Target, aspartate carbamoyltransferase from Sphingomonas sp. 28-62-11 (possibly a single domain of it): MGFDLDRTLHTFAPKRDGGVLTVTSRDGDARQVESVRGHLEYQAKAFSGGDWANPVQIHGADMPGLAELMAARGKLTVTYRPIARGGKITFVTANTKINAALHQWFEAQNSDHGKHAGH

Starting binder, a nanobody of 121 residues: EVQLVESGGGLVQPGGSLRLSCAASGRTFSIYAMGWFRQAPGKGRELVASINWRGGRTYYPDSVEGRFTISRDNAKRMVYLQMNSLRAEDTAVYYCAAPSSRYSFFPFQYWGQGTQVTVSS

Computed backbone of the complex, before any changes:
């Protein structure tokens, strides 16, 4: 169903007008890379259409930044592309409120995953 | 970091009920969302219920909505799945699962060993 986070490196990098999420396999295992890419591509499509149901289904709407991101339809561009050993989701917005919410969401993800190896 | 142990599975007739329990040990159970998944033979794992850390928000797919109820007792570190009006298609191994961290949007990382539920006449 998913992939093993302990076998990945991931970053949530805020940018001036958005942010970049990358996930790569530590060991390059082809099945893990395929799983990572499939998950990221699906999530990027969902987020691009304004569908944040996966995080809401897991955590409810009280995840930092999520309520504003759910309301951001048409003001947040989300694209996926494969990269070496994994995938990348790029978020772009000119709206300062939505950008701040994205950075809060990124910070929540980074704070929770700061103990994963892969510095 | 989190160990999950399911119990309460068994053999039941169509229309019957079962209550599954999931005991969690390790750190900080009370701040984690929790989920129940099932896996029928030859199928992938399917989310059948989830609950946020406070217990106030739940989710169910259409296939079990109205029949299954997830609940939690944070003081006892327990998550429950009440399954009513069981059907043959509910036959599966049921798993309790937890995310890797408080706010992770990634797939659930920690899984119990599962408990078998068999619904047959």
């Amino acid at each position: 169903m998913g992939f093993d986070l302990d076998r990945t490196l991931h970053t949530f990098a805020p940018k001036r007008d958005g942010g970049v999420l990358t996930v790569t396999s530590r060991d390059g295992d082809a099945r893990q890379v395929e799983s990572v890419r499939g998950h990221l591509e699906y999530q990027a499509k969902a987020f691009s259409g304004g569908d944040w149901a996966n995080p809401v289904q897991i955590h409810g709407a009280d995840m930092p930044g999520l309520a504003e991101l759910m309301a951001a339809r048409g003001k947040l561009t989300v694209t996926y592309r494969p990269i070496a050993r994994g995938g990348k989701i790029t978020f772009v917005t000119a709206n300062t409120k939505i950008n701040a919410a994205l950075h809060q969401w990124f910070e929540a993800q980074n704070s929770d995953h700061g103990k994963h190896a892969g510095h | 970091e989190v160990q999950l142990v399911e119990s309460g599975g068994g053999l039941v007739q169509p229309g019957g009920s079962l209550r599954l329990s999931c005991a969690a040990s390790g750190r900080t159970f009370s701040i984690y969302a929790m989920g129940w998944f099932r896996q029928a033979p030859g199928k992938g794992r399917e989310l059948v219920a989830s609950i946020n850390w406070r217990g106030g928000r739940t989710y169910y797919p259409d296939s079990v909505e109205g029949r299954f109820t997830i609940s939690r007792d944070n003081a006892k570190r327990m998550v429950y799945l009440q399954m009513n009006s069981l059907r043959a298609e509910d036959t599966a191994v049921y798993y309790c699962a937890a995310p890797s961290s408080r706010y992770s949007f990634f797939p659930f990382q920690y899984w119990g060993q599962g408990t078998q539920v068999t619904v047959s006449s």

Numbering runs sequentially along each chain, without an antibody scheme. All structures and binding outcomes here are in silico predictions, not measurements.

The site combined the target's N-terminal loop (G2 to D6), hydrophobic strand residues (F12, L21, V23), the stretch from V56 to P64, and a surface including H39, Q43, W105, A108, Q109 and D112. The starting nanobody met it mostly through CDR3, with Y103, F105 and F106 packed against largely nonpolar patches. CDR1 and CDR2 lay along the target's Q57 to D62.

## Round 1

With A33S/R102H/Y103W, computed binding went down, and the starting design remained the baseline. In CDR1, A33 had packed on target I58 and H59. In CDR3, the backbone of R102 had hydrogen-bonded to target H59 and D112, while Y103 lay on target M63, P64, A108 and D112. The variant had no reliable placement, so the loss could not be traced to one replacement.

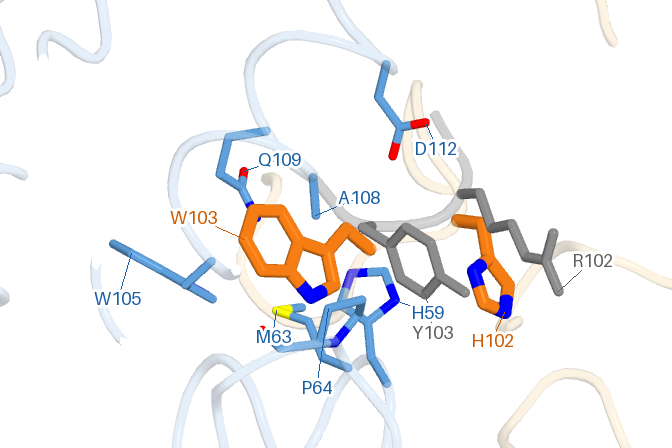
Y103W and R102H laid onto the earlier pose, with old side chains gray, new ones orange and target residues, including H59, M63, P64 and D112, blue. Throughout, dashed lines are the polar contacts of just the one model drawn; a bond that most other predictions lack is treated as absent in the text.

## Round 2

A33P/Y59F/R102K was predicted to bind better and became the baseline. P33 kept the packing on target I58 but not H59. In CDR2, F59 lay on target Q57 just as tyrosine had, suggesting that this contact needed no hydroxyl. K102 only grazed target H59, without the earlier backbone bonds. Elsewhere, framework L47 reached target I58 and binder Y103 reached target D62. The added packing may have helped, but no replacement could be credited alone.

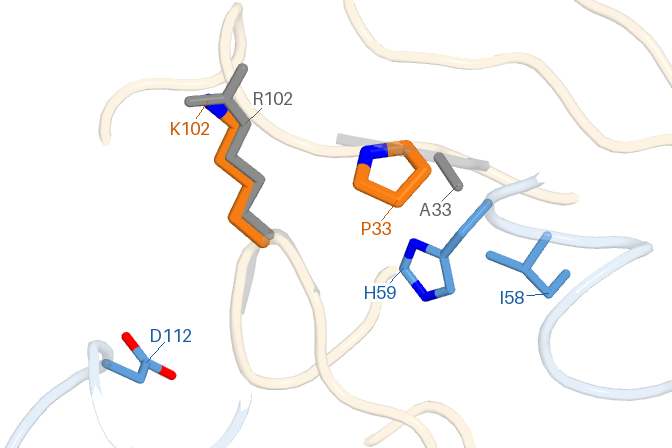
R102K and A33P with target I58, H59 and D112.

## Round 3

P33I/S104L/P107F was expected to be a much weaker binder and was dropped. P33 had rested on target I58, and in CDR3 the backbone of S104 had bonded to target H59 while P107 packed on target H39. No dependable pose emerged. All the new side chains were larger and both prolines were gone, so crowding or a changed loop shape was plausible.

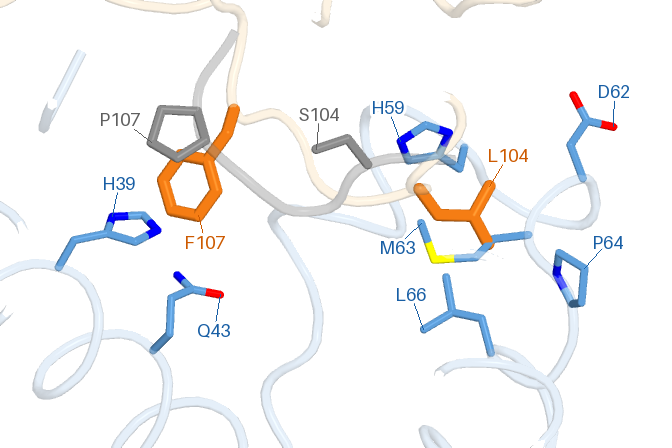
S104L and P107F overlaid on the earlier pose, near target H39, Q43, H59 and M63.

## Round 4

Computed binding fell sharply with S50F/F108S, leaving the baseline in place. S50 in CDR2 had hydrogen-bonded to the backbone of target Q57, which a phenyl ring cannot do. F108 in CDR3 had covered target I58, a job for which serine is small and polar. Either mismatch could have mattered, though the new contacts were uncertain.

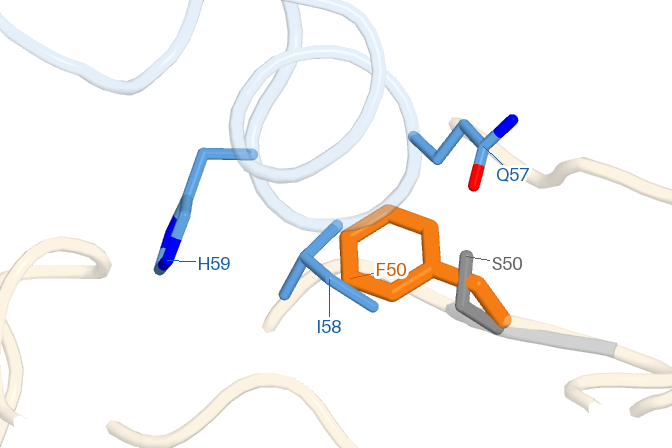
S50F set onto the earlier pose beside target Q57, I58 and H59.

## Round 5

R27G/S101R/P107F was predicted to bind far worse and was not kept. R27 in CDR1 had no lasting contact, while S101 in CDR3 sat against target D112 and P107 against target H39. An arginine near an aspartate might promise a salt bridge, but the complex could not be modelled with confidence. P107F had now appeared in two losing combinations, making it suspect without isolating it.

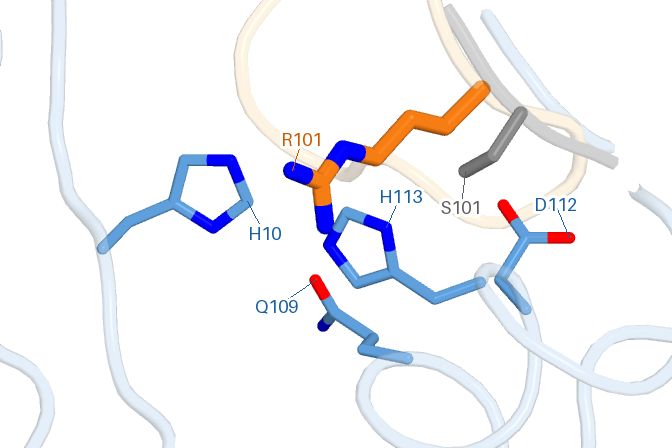
S101R with target H10, Q109, D112 and H113.

## Round 6

R57N/Y103W/F105T raised computed binding and became the baseline. In CDR2, R57 had bonded to the backbone of target I58 and packed on H59 and G60; N57 only brushed that stretch. W103 spread its larger ring over target H59, M63, P64 and A108, and its backbone bond moved from target Q109 to D112.

T105 gave up phenylalanine's packing on target F12, L21 and F47. It stayed against target W105 and Q109, added a side-chain hydrogen bond to that glutamine, and bonded through its backbone to target N54. Binder P33 and P107 gained packing, while the contacts of binder L47 with target I58 and binder N52 with target D62 disappeared. Y103W had also been in round 1, so its presence there had not made it harmful in every setting.

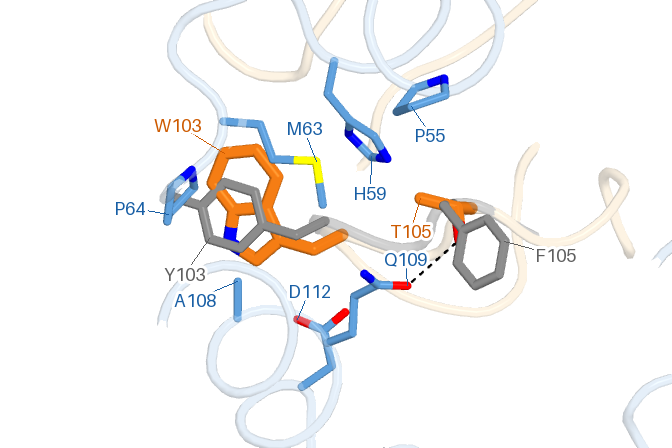
Y103W and F105T among target H59, M63, P64, A108, Q109 and D112.

## Round 7

F59G/S101G/Q109N was expected to be a far weaker binder, and the baseline stood. F59 had packed on target Q57, and S101 had hydrogen-bonded to target D112. The binder's Q109, late in CDR3, had bonded to target D4 and the backbone of L5. The variant's position was unresolved, but glycine removed the ring at 59, and the shorter asparagine may have failed to reach the target's N-terminal loop.

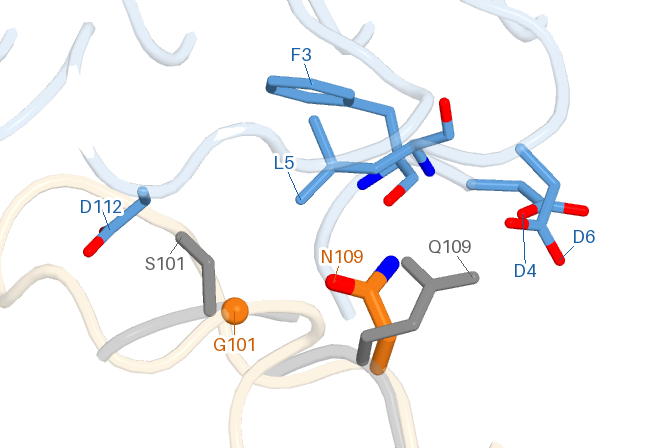
Binder Q109N and S101G superposed on the earlier pose, with target F3, D4, L5, D6 and D112.

## Round 8

R54N/S101G was predicted to bind better, and both replacements were carried forward. Position 54 in CDR2 had no persistent contact before or after. G101 lost serine's hydrogen bond and merely skimmed target D112, and binder T105 lost its bond to target N54. These contacts did not explain the gain. The result did suggest that round 7's loss owed more to its other replacements than to S101G.

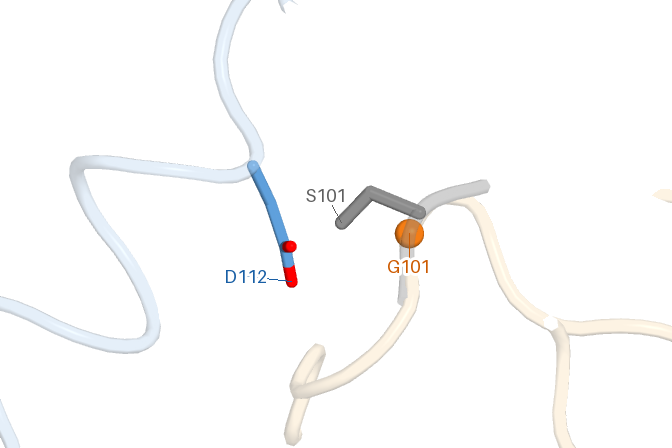
S101G next to target D112.

## Round 9

With Y32F/S104R/F106Y, computed binding dropped steeply, and the variant was discarded. Y32 in CDR1 had made no regular contact, and the backbone of S104 had bonded to target H59 and D112. F106 had nestled among target L5, H10, F12, L21 and V23. No trustworthy pose was found. Burying a hydroxyl in that mostly hydrophobic pocket could have been costly, as could fitting arginine at 104.

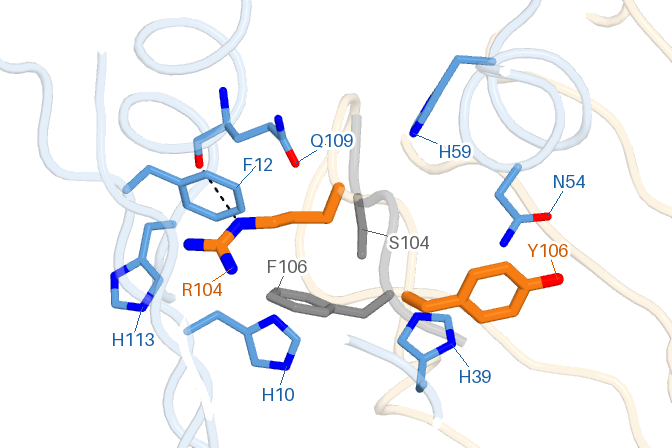
F106Y and S104R with target H10, F12, H39, H59 and Q109.

## Round 10

N57G/F106W/P107M was predicted to bind much worse and left the baseline unchanged. N57 had packed on target G60, F106 in its pocket, and P107 on target G2, F3 and H39. The new arrangement was too uncertain to read. Tryptophan may have overfilled the pocket, and methionine lacked the backbone restraint of proline.

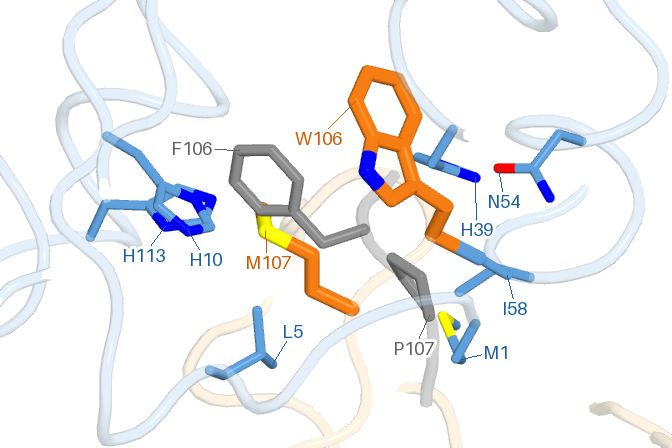
F106W and P107M near target L5, H10, H39 and I58.

## Round 11

P99L alone was expected to be a stronger binder and became the baseline. Near the start of CDR3, P99 had by now no steady contact, and L99 only lightly met target I58 and H59. Binder N57 gained a hydrogen bond to the backbone of target I58, and the backbone of binder T105 gained one to target H39. Meanwhile, binder P33 left target I58 and binder S50 lost its bond to target Q57. The benefit probably came from letting the loops reseat, more than from leucine's own packing.

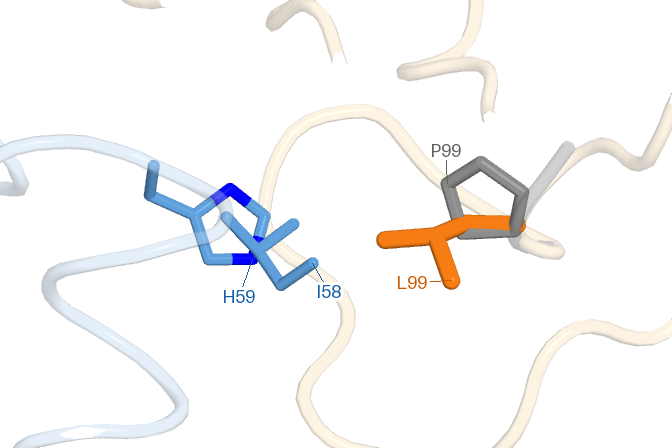
P99L beside target I58 and H59.

## Round 12

L99I/G101Q sent computed binding far down and was not adopted. I99 grazed only target I58, while Q101 packed on target D112 more fully than glycine had. New contacts joined binder P33, K102 and Y110 to target I58, H59 and D6, respectively, but binder N57 lost its bond to the I58 backbone. Branching near the backbone at 99 or bulk at 101 may have strained the loop; the contacts alone did not account for so large a fall.

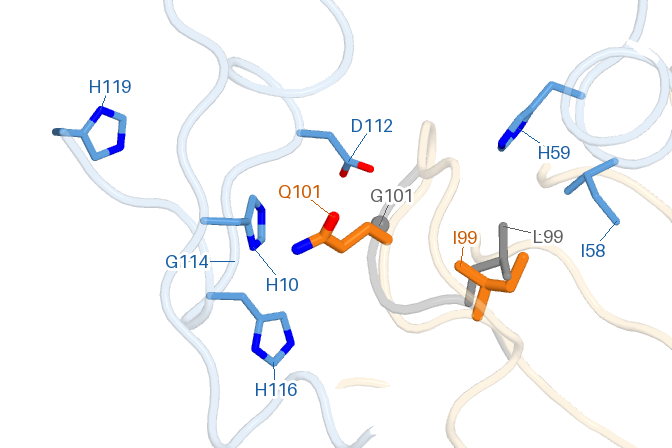
G101Q and L99I with target H10, I58, H59 and D112.

## Round 13

S100V/W103L was predicted to bind far worse, so the baseline was retained. S100 in CDR3 had been only marginally in contact with target L5 and D112, whereas W103 covered target H59, M63, P64 and A108. The variant could not be placed reliably. Leucine is hydrophobic too, but probably could not replace that broad, flat ring.

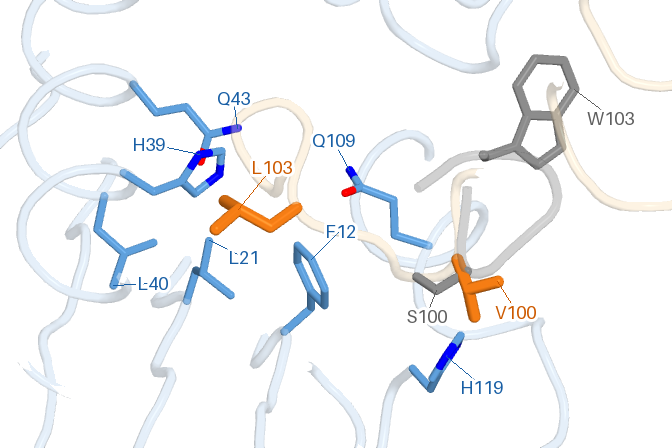
W103L and S100V laid onto the earlier pose, with target F12, L21, H39, Q43 and Q109.

## Round 14

L99T/T105V/F106I was expected to be a much weaker binder and was set aside. L99 had lain at the edge of target I58 and H59, T105 had made side-chain hydrogen bonds to target Q43 and Q109, and F106 had filled its pocket. Valine matches threonine's shape without the hydroxyl, and isoleucine is smaller than phenylalanine and not flat. Without a credible pose, both remained possible causes, as did L99T.

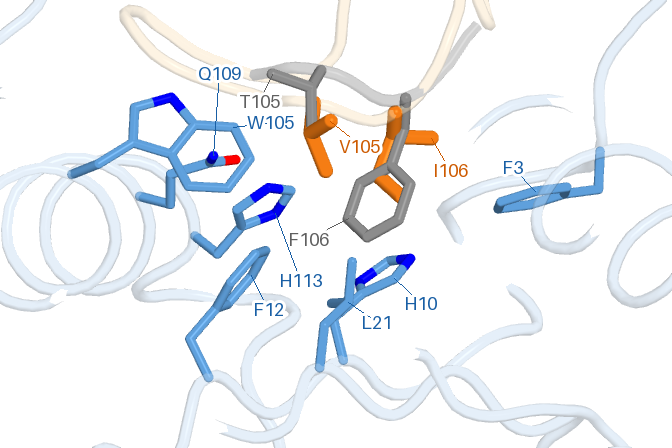
T105V and F106I among target F3, H10, F12, L21, W105 and Q109.

## Round 15

Computed binding went down heavily with F59Q/S100H/W103M, which was not carried forward. The replacements removed the ring lying on target Q57 and the ring covering target M63 and P64, and put a bulkier residue near target L5 and D112. The pose was again uncertain. As in round 13, an aliphatic side chain at 103 accompanied a large loss, though not in isolation.

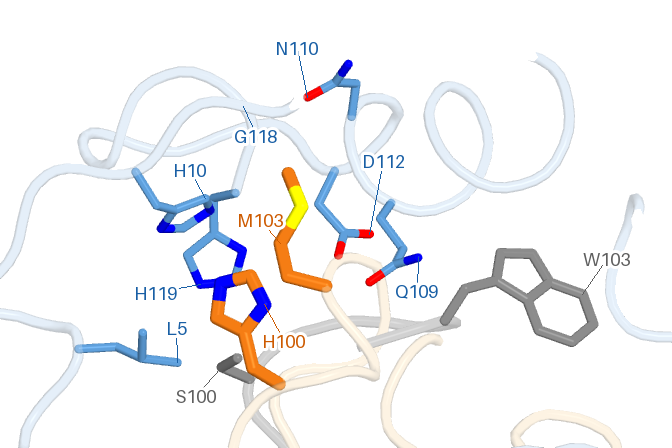
W103M and S100H overlaid on the earlier pose, with target L5, H10, Q109 and D112.

## Round 16

S100A left computed binding about the same, and the baseline kept serine. Where S100 had brushed target L5 and D112, A100 brushed target L5, H113 and H116, and binder K102 gained a backbone bond to target H59. The hydroxyl seemed dispensable at this peripheral position.

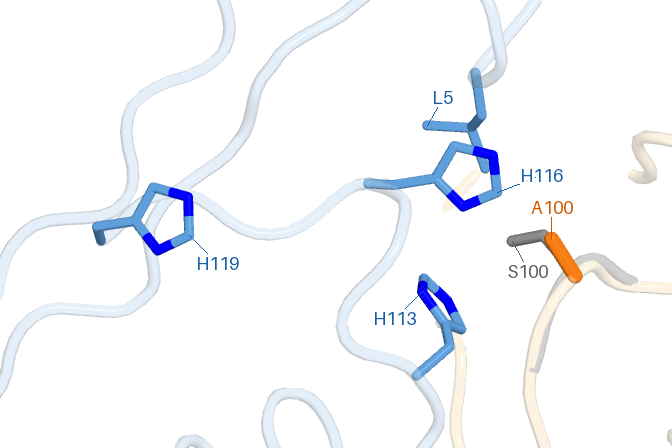
S100A near target L5, H113, H116 and H119.

## Round 17

S104G alone was predicted to bind far worse and was dropped. G104 kept the backbone bond to target H59, and binder P33 regained target I58. However, neighbouring T105 lost its backbone bonds to target H39 and Q43, and binder Q109 lost its bond to target D4. Serine probably helped hold CDR3 in shape, with glycine too flexible and the leucine and arginine tried earlier perhaps too bulky.

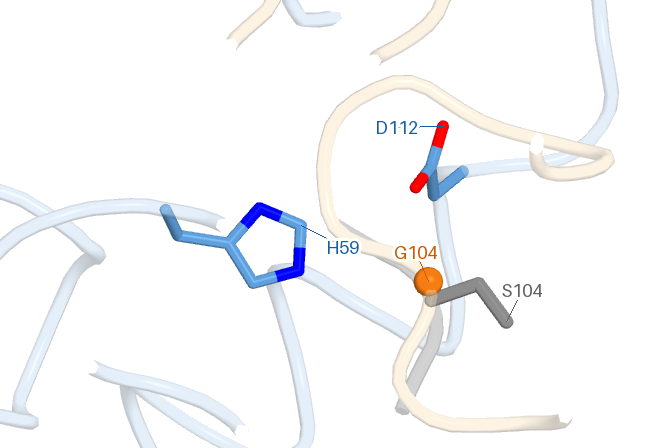
S104G with target H59 and D112.

## What the predictions favor

The best design was the baseline from round 11, carrying A33P/R54N/R57N/Y59F/P99L/S101G/R102K/Y103W/F105T. It had a confidently modelled interface and was expected to be a far stronger binder than the start.

Final sequence: EVQLVESGGGLVQPGGSLRLSCAASGRTFSIYPMGWFRQAPGKGRELVASINWNGGNTFYPDSVEGRFTISRDNAKRMVYLQMNSLRAEDTAVYYCAALSGKWSTFPFQYWGQGTQVTVSS

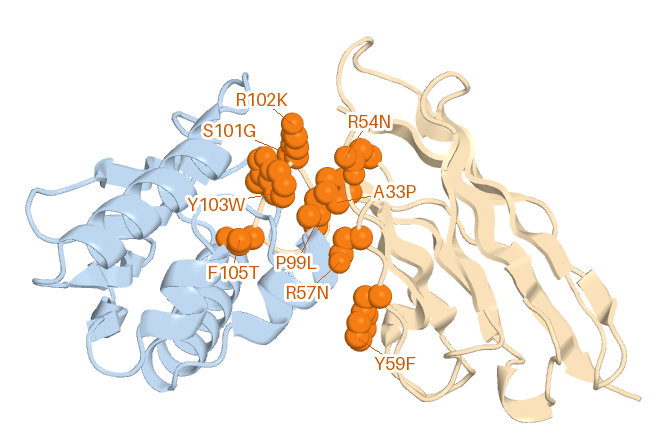
The whole final complex, with the target pale blue, the binder pale orange and side chains that differ from the start as orange spheres.

The predictions favored an interface carried by CDR3. They preferred a broad aromatic at 103 over target H59, M63, P64 and A108, and phenylalanine at 106 among target F3, L5, H10, F12 and V23. Between these, serine suited 104, and a small polar threonine at 105 bonded to target H39, Q43 and Q109. Further along, binder P107 packed on target G2, F3 and H39, binder F108 covered target I58, and binder Q109 reached target D4 and L5. CDR2 added a ring at 59 on target Q57 and an asparagine at 57 bonding to the target backbone. Leucine was favored over proline at 99, and either serine or alanine served at 100.

The clearest thing to avoid was glycine at 104. On the weaker evidence of combined replacements, the predictions also disfavored bulk at 100, 101 or 104, losing the rings at 59, 103 or 108, shortening the binder's Q109, and replacing F106 or P107.